# Mutating a helical minibinder against a Bacillaceae acylphosphatase

The starting design, an 89-residue minibinder, lay with its third and fourth helices against an acylphosphatase from Bacillaceae. Every structure and outcome described here was computed from a model, and is plausible but untested by experiment.

Target sequence: MKKHVHMIVDGRVQGVGFRHYTQLKAMECSINGWVRNRDNQKVEIDAEGEESNIQKFIEEIKKGPSPFASVSNVEVKVVNTPSHTHSFRVKYS

Starting binder: SEEEFQRELLAILNQPPSDRIIKDVMRLLEKYEVPLTDHERKTLEVMLTNHIETKREKSPAAAENLREIMYVATVLYRRARRLREAAAQ

Here is the predicted structure of the unmutated complex.
């Protein structure tokens, strides 16, 4: 069963390689979507994949890539519509 | 020295976009004895691939990617230096 989630990540997560870590983990977990920086020093993620893969992906995001970045909080919201994505991309500001 | 490492890395990242950039960065890390875990290597390779792509597209994101690579590589360089300094004491 596919899940589509929207995530907001807090911490020291901008300018430190976190978006590329996110892209790597999405590829490893077979997740489609995108990641981008937000204005308020947070990172925004759109992620869709099989339910078990989504849960694994969320746990990897919570871990973060020590020593470059540190994650202090992850908000997850289920999106009830398909995303129609076939890859995982870093969006630049 | 850290300044020499950073100067050499910057020169590589400013090369014309090609997969040679990835090879040259990895060779530089080996030259300065900067060890990488498998995870760190894969993350850096993704960063370098995106840098190359954004340079090919002539996107302003290439400068952003360059700064992030400089940061991550410098963190790893400093870790390696601290480990060597600790072993010498």
């Amino acid at each position: 069963m596919k899940k589509h989630v929207h995530m907001i990540v807090d911490g020291r997560v901008q300018g430190v390689g976190f978006r590329h870590y996110t892209q790597l983990k999405a590829m490893e977990c077979s997740i489609n979507g995108w990641v981008r920086n937000r204005d308020n020093q947070k990172v925004e993620i759109d992620a869709e994949g099989e339910e078990s893969n989504i849960q694994k992906f969320i746990e990897e995001i919570k871990k973060g890539p020590s020593p470059f970045a540190s994650v202090s909080n992850v908000e997850v919201k289920v999106v009830n519509t398909p995303s129609h994505t076939h890859s995982f991309r870093v969006k630049y500001s | 020295s850290e300044e020499e490492f950073q100067r050499e890395l910057l020169a590589i990242l400013n090369q014309p976009p090609s997969d040679r950039i990835i090879k040259d960065v990895m060779r530089l890390l080996e030259k300065y004895e900067v060890p990488l875990t498998d995870h760190e290597r894969k993350t850096l390779e993704v960063m370098l691939t995106n840098h190359i792509e954004t340079k090919r597209e002539k996107s302003p994101a290439a400068a952003e990617n360059l700064r992030e690579i400089m940061y991550v590589a410098t963190v790893l360089y400093r870790r390696a230096r601290r480990l060597r300094e600790a072993a010498a004491q």

Binder helix 3 rested on a target helix, with K42, T43, V46 and M47 covering target G17, H20, Y21 and L24, and N50 hydrogen bonding to target H20 and Q23. On helix 4, E64 and E68 formed salt bridges with target R19, while Y71, V72, V75 and L76 gathered around target F68. Binder T54, A61 and N65 surrounded target Y92. Each round mutated the parent sequence, meaning the best design up to that point, and was judged against it.

## Round 1: V46→Y

V46→Y was predicted to be damaging. The valine on helix 3 lay against target H20 and L24, and tyrosine kept both while reaching Q23. However, binder E68 lost its hydrogen bonds to target H20 and G15 amid other rearrangements, suggesting that the larger ring disturbed the neighboring fit.

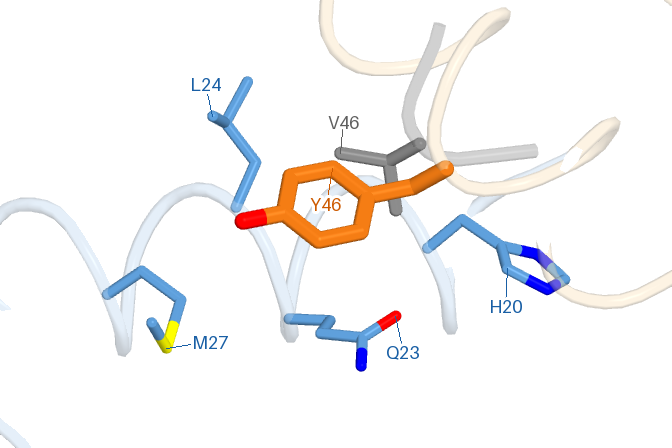
V46→Y beside target H20, Q23, L24 and M27, with the old side chain gray, the new one orange and target residues blue. Here and below, any dashes link polar atoms that lie close in one sampled model; only those that persist from model to model count as bonds in the text.

## Round 2: N50→F/E64→F

The model predicted severe damage from N50→F/E64→F and could not place the binder reliably. Phenylalanine can replace neither the hydrogen bonds from N50 to target H20 and Q23 nor the salt bridge from E64 to target R19. Either loss could have mattered.

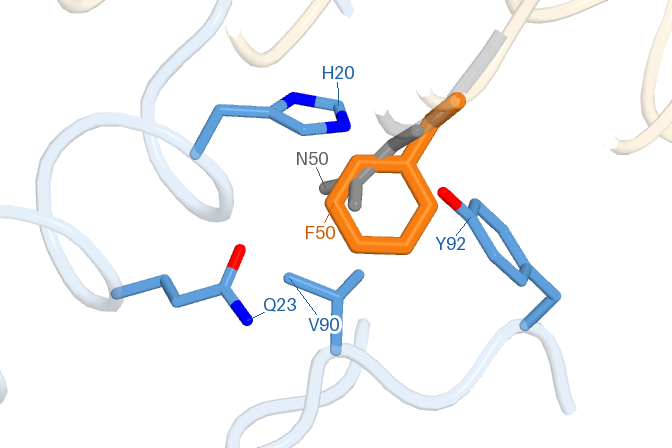
N50→F with target H20, Q23, V90 and Y92.

## Round 3: Y71→I

Y71→I, on helix 4, was predicted to be strongly damaging. Tyrosine had rested against target V16 and F68 and hydrogen bonded to R12 and the F68 backbone. Isoleucine only grazed target G15, and binder V75 lost contact with target P67. The shorter, nonpolar side chain apparently could not span this site.

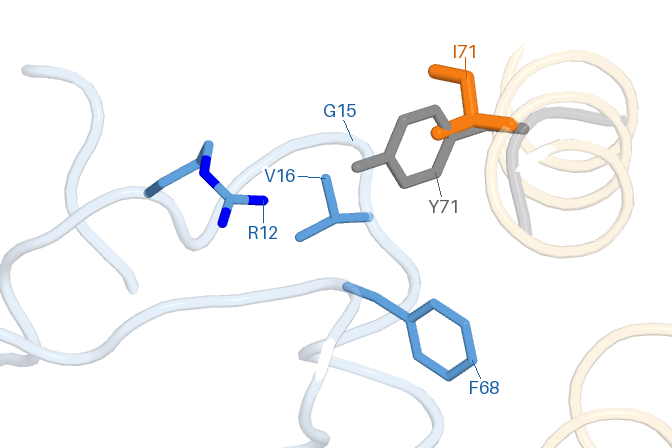
Y71→I with target R12, G15, V16 and F68.

## Round 4: V46→T/E68→Y

For V46→T/E68→Y, the prediction was heavy damage, with no dependable binding arrangement. Threonine put a hydroxyl where valine had met target H20 and L24, and tyrosine removed the carboxylate that had engaged target G15, R19 and H20. The latter seemed the greater disruption, although neither mutation was tested alone.

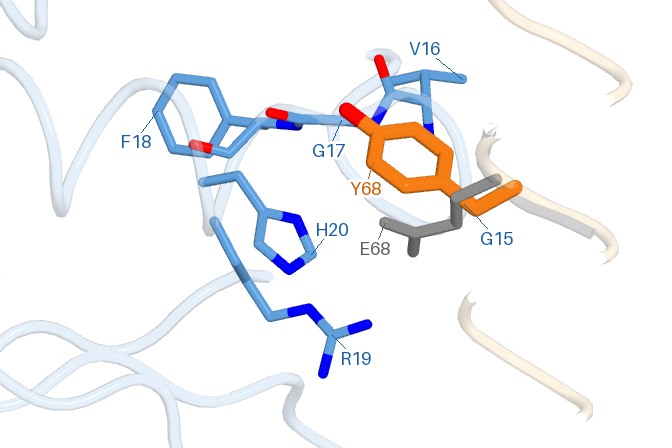
E68→Y laid onto the earlier design's pose, with target G15, V16, G17, F18, R19 and H20.

## Round 5: K42→R

K42→R was predicted to be tolerated, with no real gain. Arginine preserved this helix 3 position's contact with target L24 and added a salt bridge to E28, while binder E68 traded its bonds to target G15 and H20 for one to G17. These changes may have offset each other, and the parent sequence kept lysine.

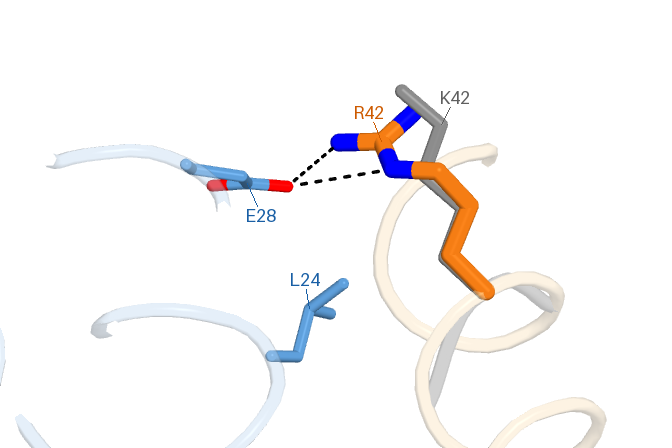
K42→R with target L24 and E28.

## Round 6: E40→G/N50→S

The helix 3 pair E40→G/N50→S came out as neutral in the prediction and was not carried forward. E40 had only brushed target P67 and F68, so glycine had little contact to lose. Serine at 50 retained the hydrogen bond to target H20 but not to Q23, hinting that a small polar residue could suffice there.

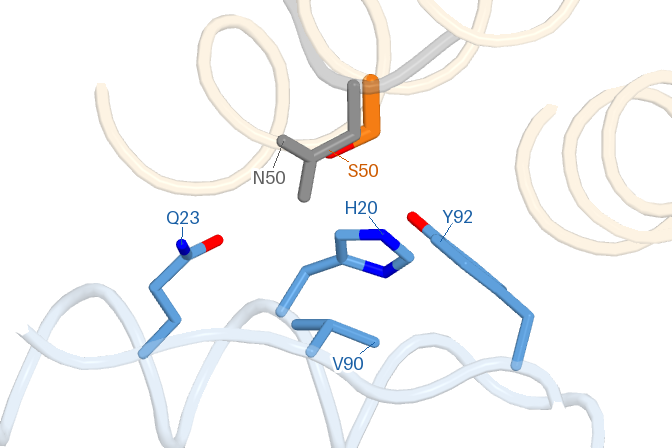
N50→S with target H20, Q23, V90 and Y92.

## Round 7: T54→W

T54→W, on helix 3, was predicted to be tolerated and left the parent sequence unchanged. Threonine had touched target Y92, whereas tryptophan lay against V90. Binder N65 also let go of target Y92 as binder E64 came into contact with it, so the extra bulk seemed to redistribute contacts without improving them.

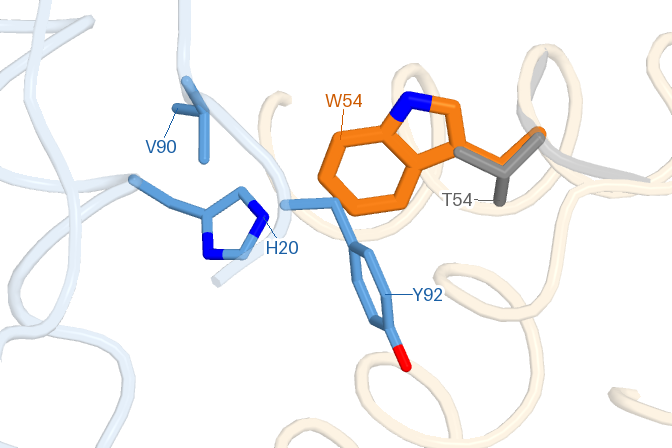
T54→W with target H20, V90 and Y92.

## Round 8: K23→E

K23→E was predicted to be advantageous and entered the parent sequence. Neither residue at this helix 2 position made steady contact with the target. Binder E68 switched hydrogen bonds just as it had in the neutral K42→R round, so the contacts did not explain the gain. The charge reversal may have acted on the binder's own fold or its overall electrostatics.

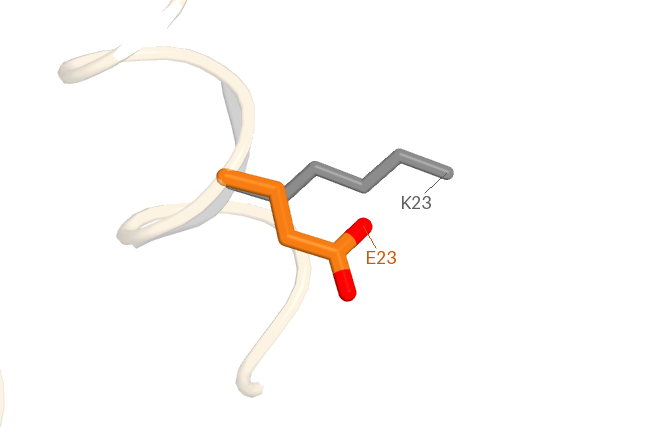
K23→E, with no target residue near enough to draw.

## Round 9: N50→L

Severe damage was predicted for N50→L. Leucine stayed against target H20 and reached V90, but gave up the hydrogen bond to Q23. Binder N65 also lost a bond to target H20 that it made in the current parent sequence. Since leucine is close to asparagine in size, the missing polar group was the likely cause.

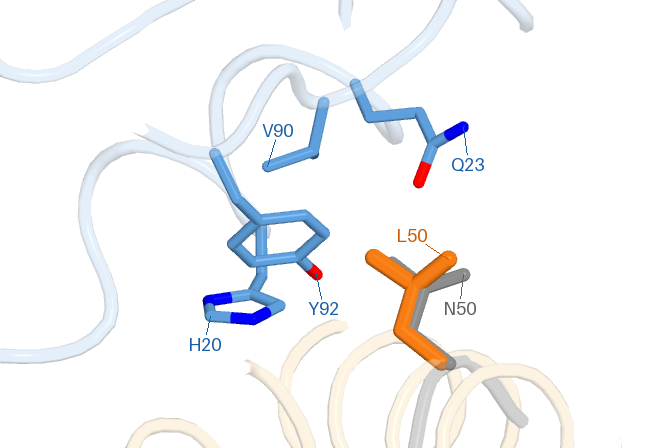
N50→L with target H20, Q23, V90 and Y92.

## Round 10: E45→K

The model found E45→K advantageous, and it joined E23 in the parent sequence. Although on helix 3, position 45 had no lasting target contact before or after. Binder E68 regained its hydrogen bond to target H20, which may have helped, but any such effect was indirect.

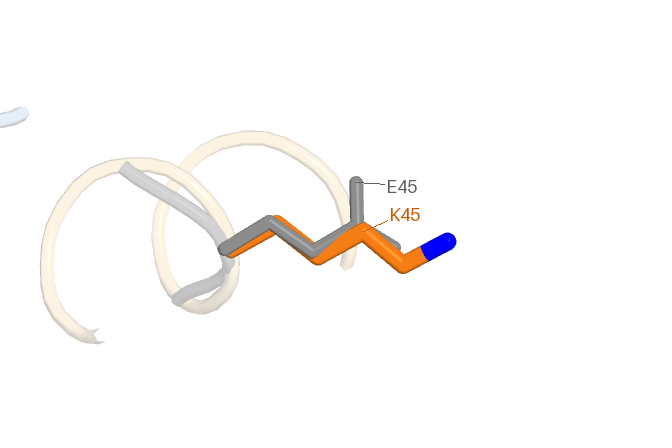
E45→K, with no target residue near enough to draw.

## Round 11: K42→L

K42→L was predicted to be very damaging. Leucine still touched target L24, while binder E68 exchanged its bond to target H20 for one to the V16 backbone. Those small shifts hardly explained so large a drop. Because lysine and arginine both served, a positive charge near target E28 probably mattered.

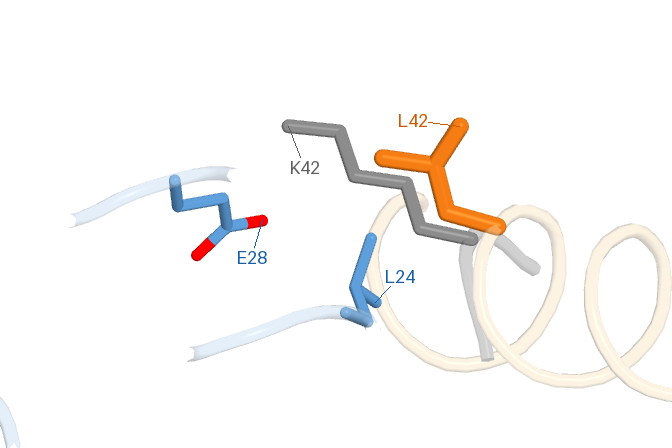
K42→L with target L24 and E28.

## Round 12: N50→H/L76→F

Together, N50→H/L76→F were predicted to be damaging. Histidine hydrogen bonded to target Q23 and Y92 and touched V90, but no longer bonded to H20. Phenylalanine on helix 4 added target P67 to the existing F68 contact. Meanwhile binder E40, V46 and T54 lost their contacts with target F68, L24 and Y92, respectively. One or both larger residues may have displaced the surrounding packing.

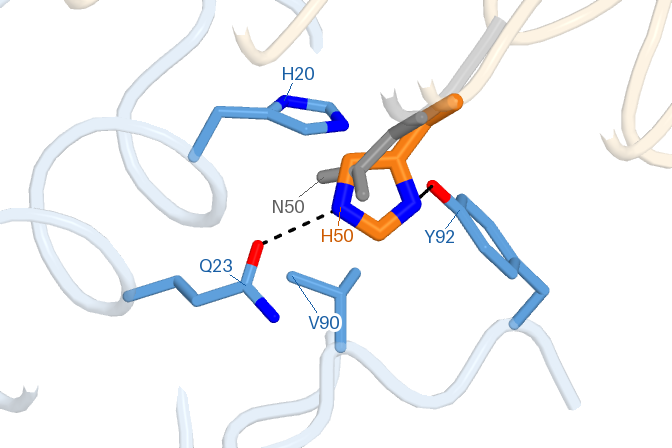
N50→H with target H20, Q23, V90 and Y92.

## Round 13: E68→D

The prediction for E68→D was strongly damaging. Aspartate kept the salt bridge to target R19 and still touched G15, but lost the hydrogen bonds to the G15 backbone and H20. Binder V75 also came away from target P67. Charge alone was apparently insufficient, and glutamate's extra methylene probably let it reach all these partners.

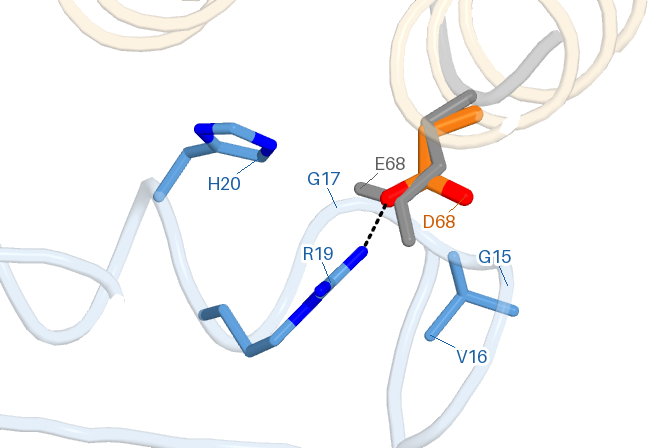
E68→D with target G15, V16, G17, R19 and H20.

## Round 14: Y71→F

Y71→F was predicted to do severe damage. The ring remained against target V16 and F68 and touched R12, but without the hydroxyl the hydrogen bonds to R12 and the F68 backbone disappeared. Taken with Y71→I, this suggested that filling the site was not enough without those polar links.

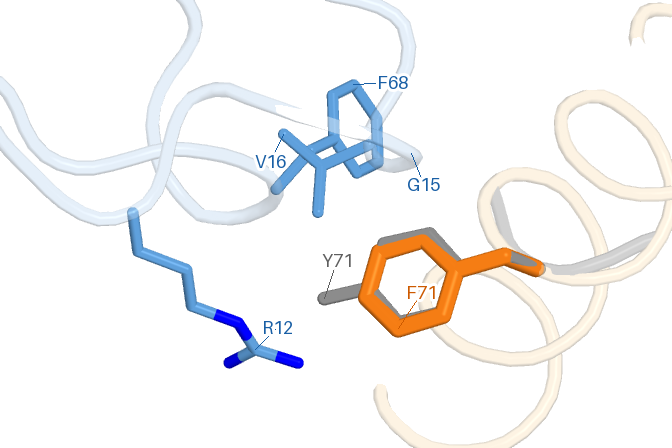
Y71→F with target R12, G15, V16 and F68.

## Round 15: N50→Q/A61→D

N50→Q/A61→D emerged from the model as highly damaging. Glutamine touched target H20 but made neither of asparagine's hydrogen bonds, and binder N65 and E68 lost their bonds to H20 too. Aspartate on helix 4 kept alanine's contact with target Y92. Either an overlong amide or a new charge beside that ring could have been responsible.

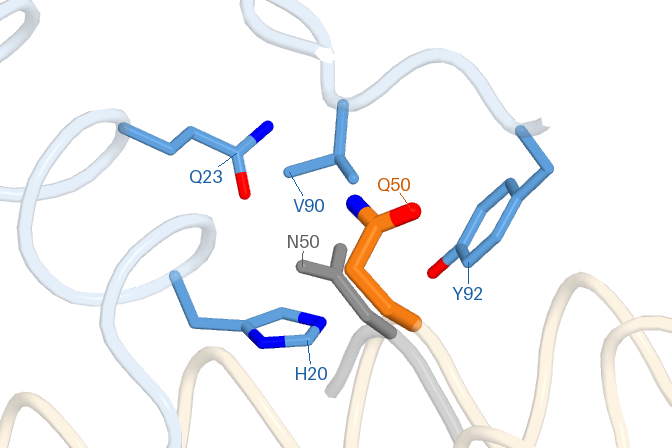
N50→Q with target H20, Q23, V90 and Y92.

## Round 16: N50→D

N50→D was predicted to be damaging. Aspartate hydrogen bonded to target H20 and Y92 but not Q23, and binder N65 and E68 again lost their bonds to H20. Aspartate matches asparagine's shape but adds a charge and cannot donate a hydrogen bond, which may have upset the network around the histidine.

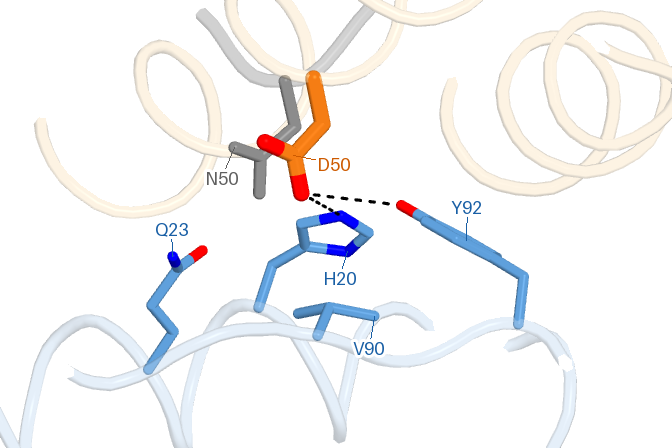
N50→D with target H20, Q23, V90 and Y92.

## Round 17: H39→E/L66→Q

An advantage was predicted for H39→E/L66→Q, and both mutations passed into the parent sequence. On helix 3, histidine had only skimmed target L24 and K25. Glutamate settled against Y21 and K25 and formed a salt bridge with the latter, despite the like charge of target E60 nearby. Position 66 on helix 4 made no steady target contact either way. Binder L76 shifted from target F68 to P67, and binder E40 also left F68. The salt bridge was a plausible source of the gain, though this round could not separate the two mutations.

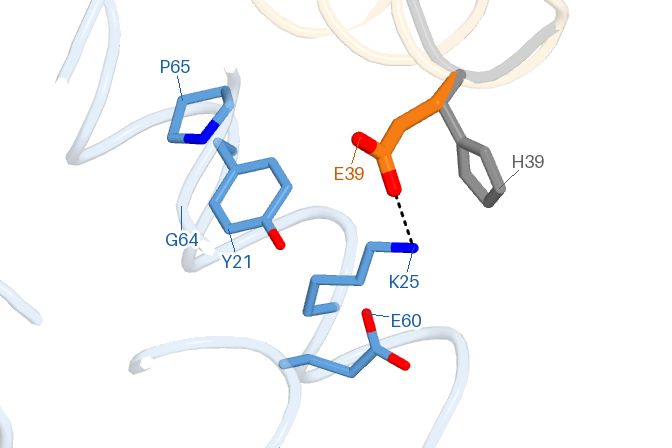
H39→E with target Y21, K25, E60, G64 and P65.

## Round 18: E39→A

E39→A was predicted to be damaging, so glutamate stayed. Alanine lost the contacts with target Y21 and K25, salt bridge included, and only grazed L24. With binder Q66 still present, this supported a contribution from E39 itself, while leaving the value of Q66 unknown.

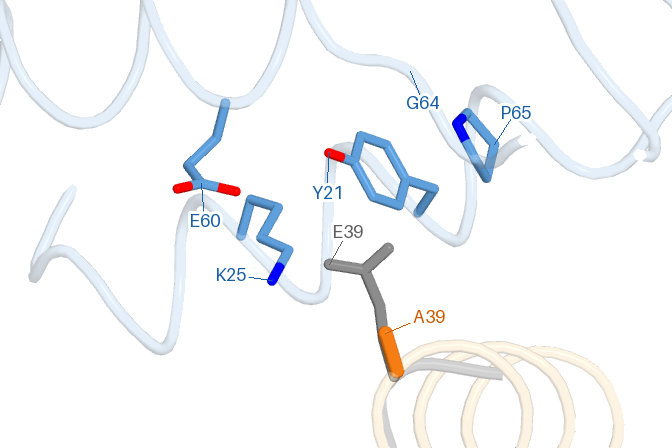
E39→A with target Y21, K25, E60, G64 and P65.

## The resulting design: K23→E/H39→E/E45→K/L66→Q

The best design was the parent sequence from round 17. It was predicted to be far better than the start, with a confidently modelled interface, although E39 was its only mutated residue in steady contact with the target.

Final binder: SEEEFQRELLAILNQPPSDRIIEDVMRLLEKYEVPLTDEERKTLKVMLTNHIETKREKSPAAAENQREIMYVATVLYRRARRLREAAAQ

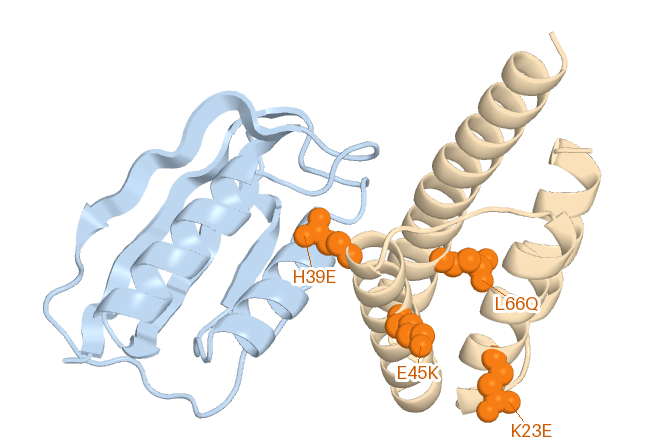
The whole final complex, with the target pale blue, the binder pale orange and side chains that differ from the start as orange spheres.

## What this target wants from a binder

The predictions favored precisely placed polar groups at three binder positions. Position 50 suited a small, neutral hydrogen bonding residue facing target H20 and Q23: asparagine, with serine tolerated in a paired mutation. Position 68 called for glutamate's length and charge to reach target R19 and the neighboring backbone. Position 71 called for tyrosine, with its ring against target V16 and F68 and its hydroxyl free to bond.

Along helix 3, the model preferred complementary charges, with glutamate at 39 opposite target K25 and lysine or arginine at 42 near target E28, as well as a compact valine at 46. Binder T43, M47, V72 and V75 supplied packing but were never varied, and position 54 accepted a large ring. Charge changes outside the contact surface, at 23 and 45, also helped for reasons that remained unclear.

The predictions argued against hydrophobic or acidic residues at 50, a bulky ring at 46, shortening 68, and removing the charge at 42 or the hydroxyl at 71. Added hydrophobic contact did not make up for lost hydrogen bonds.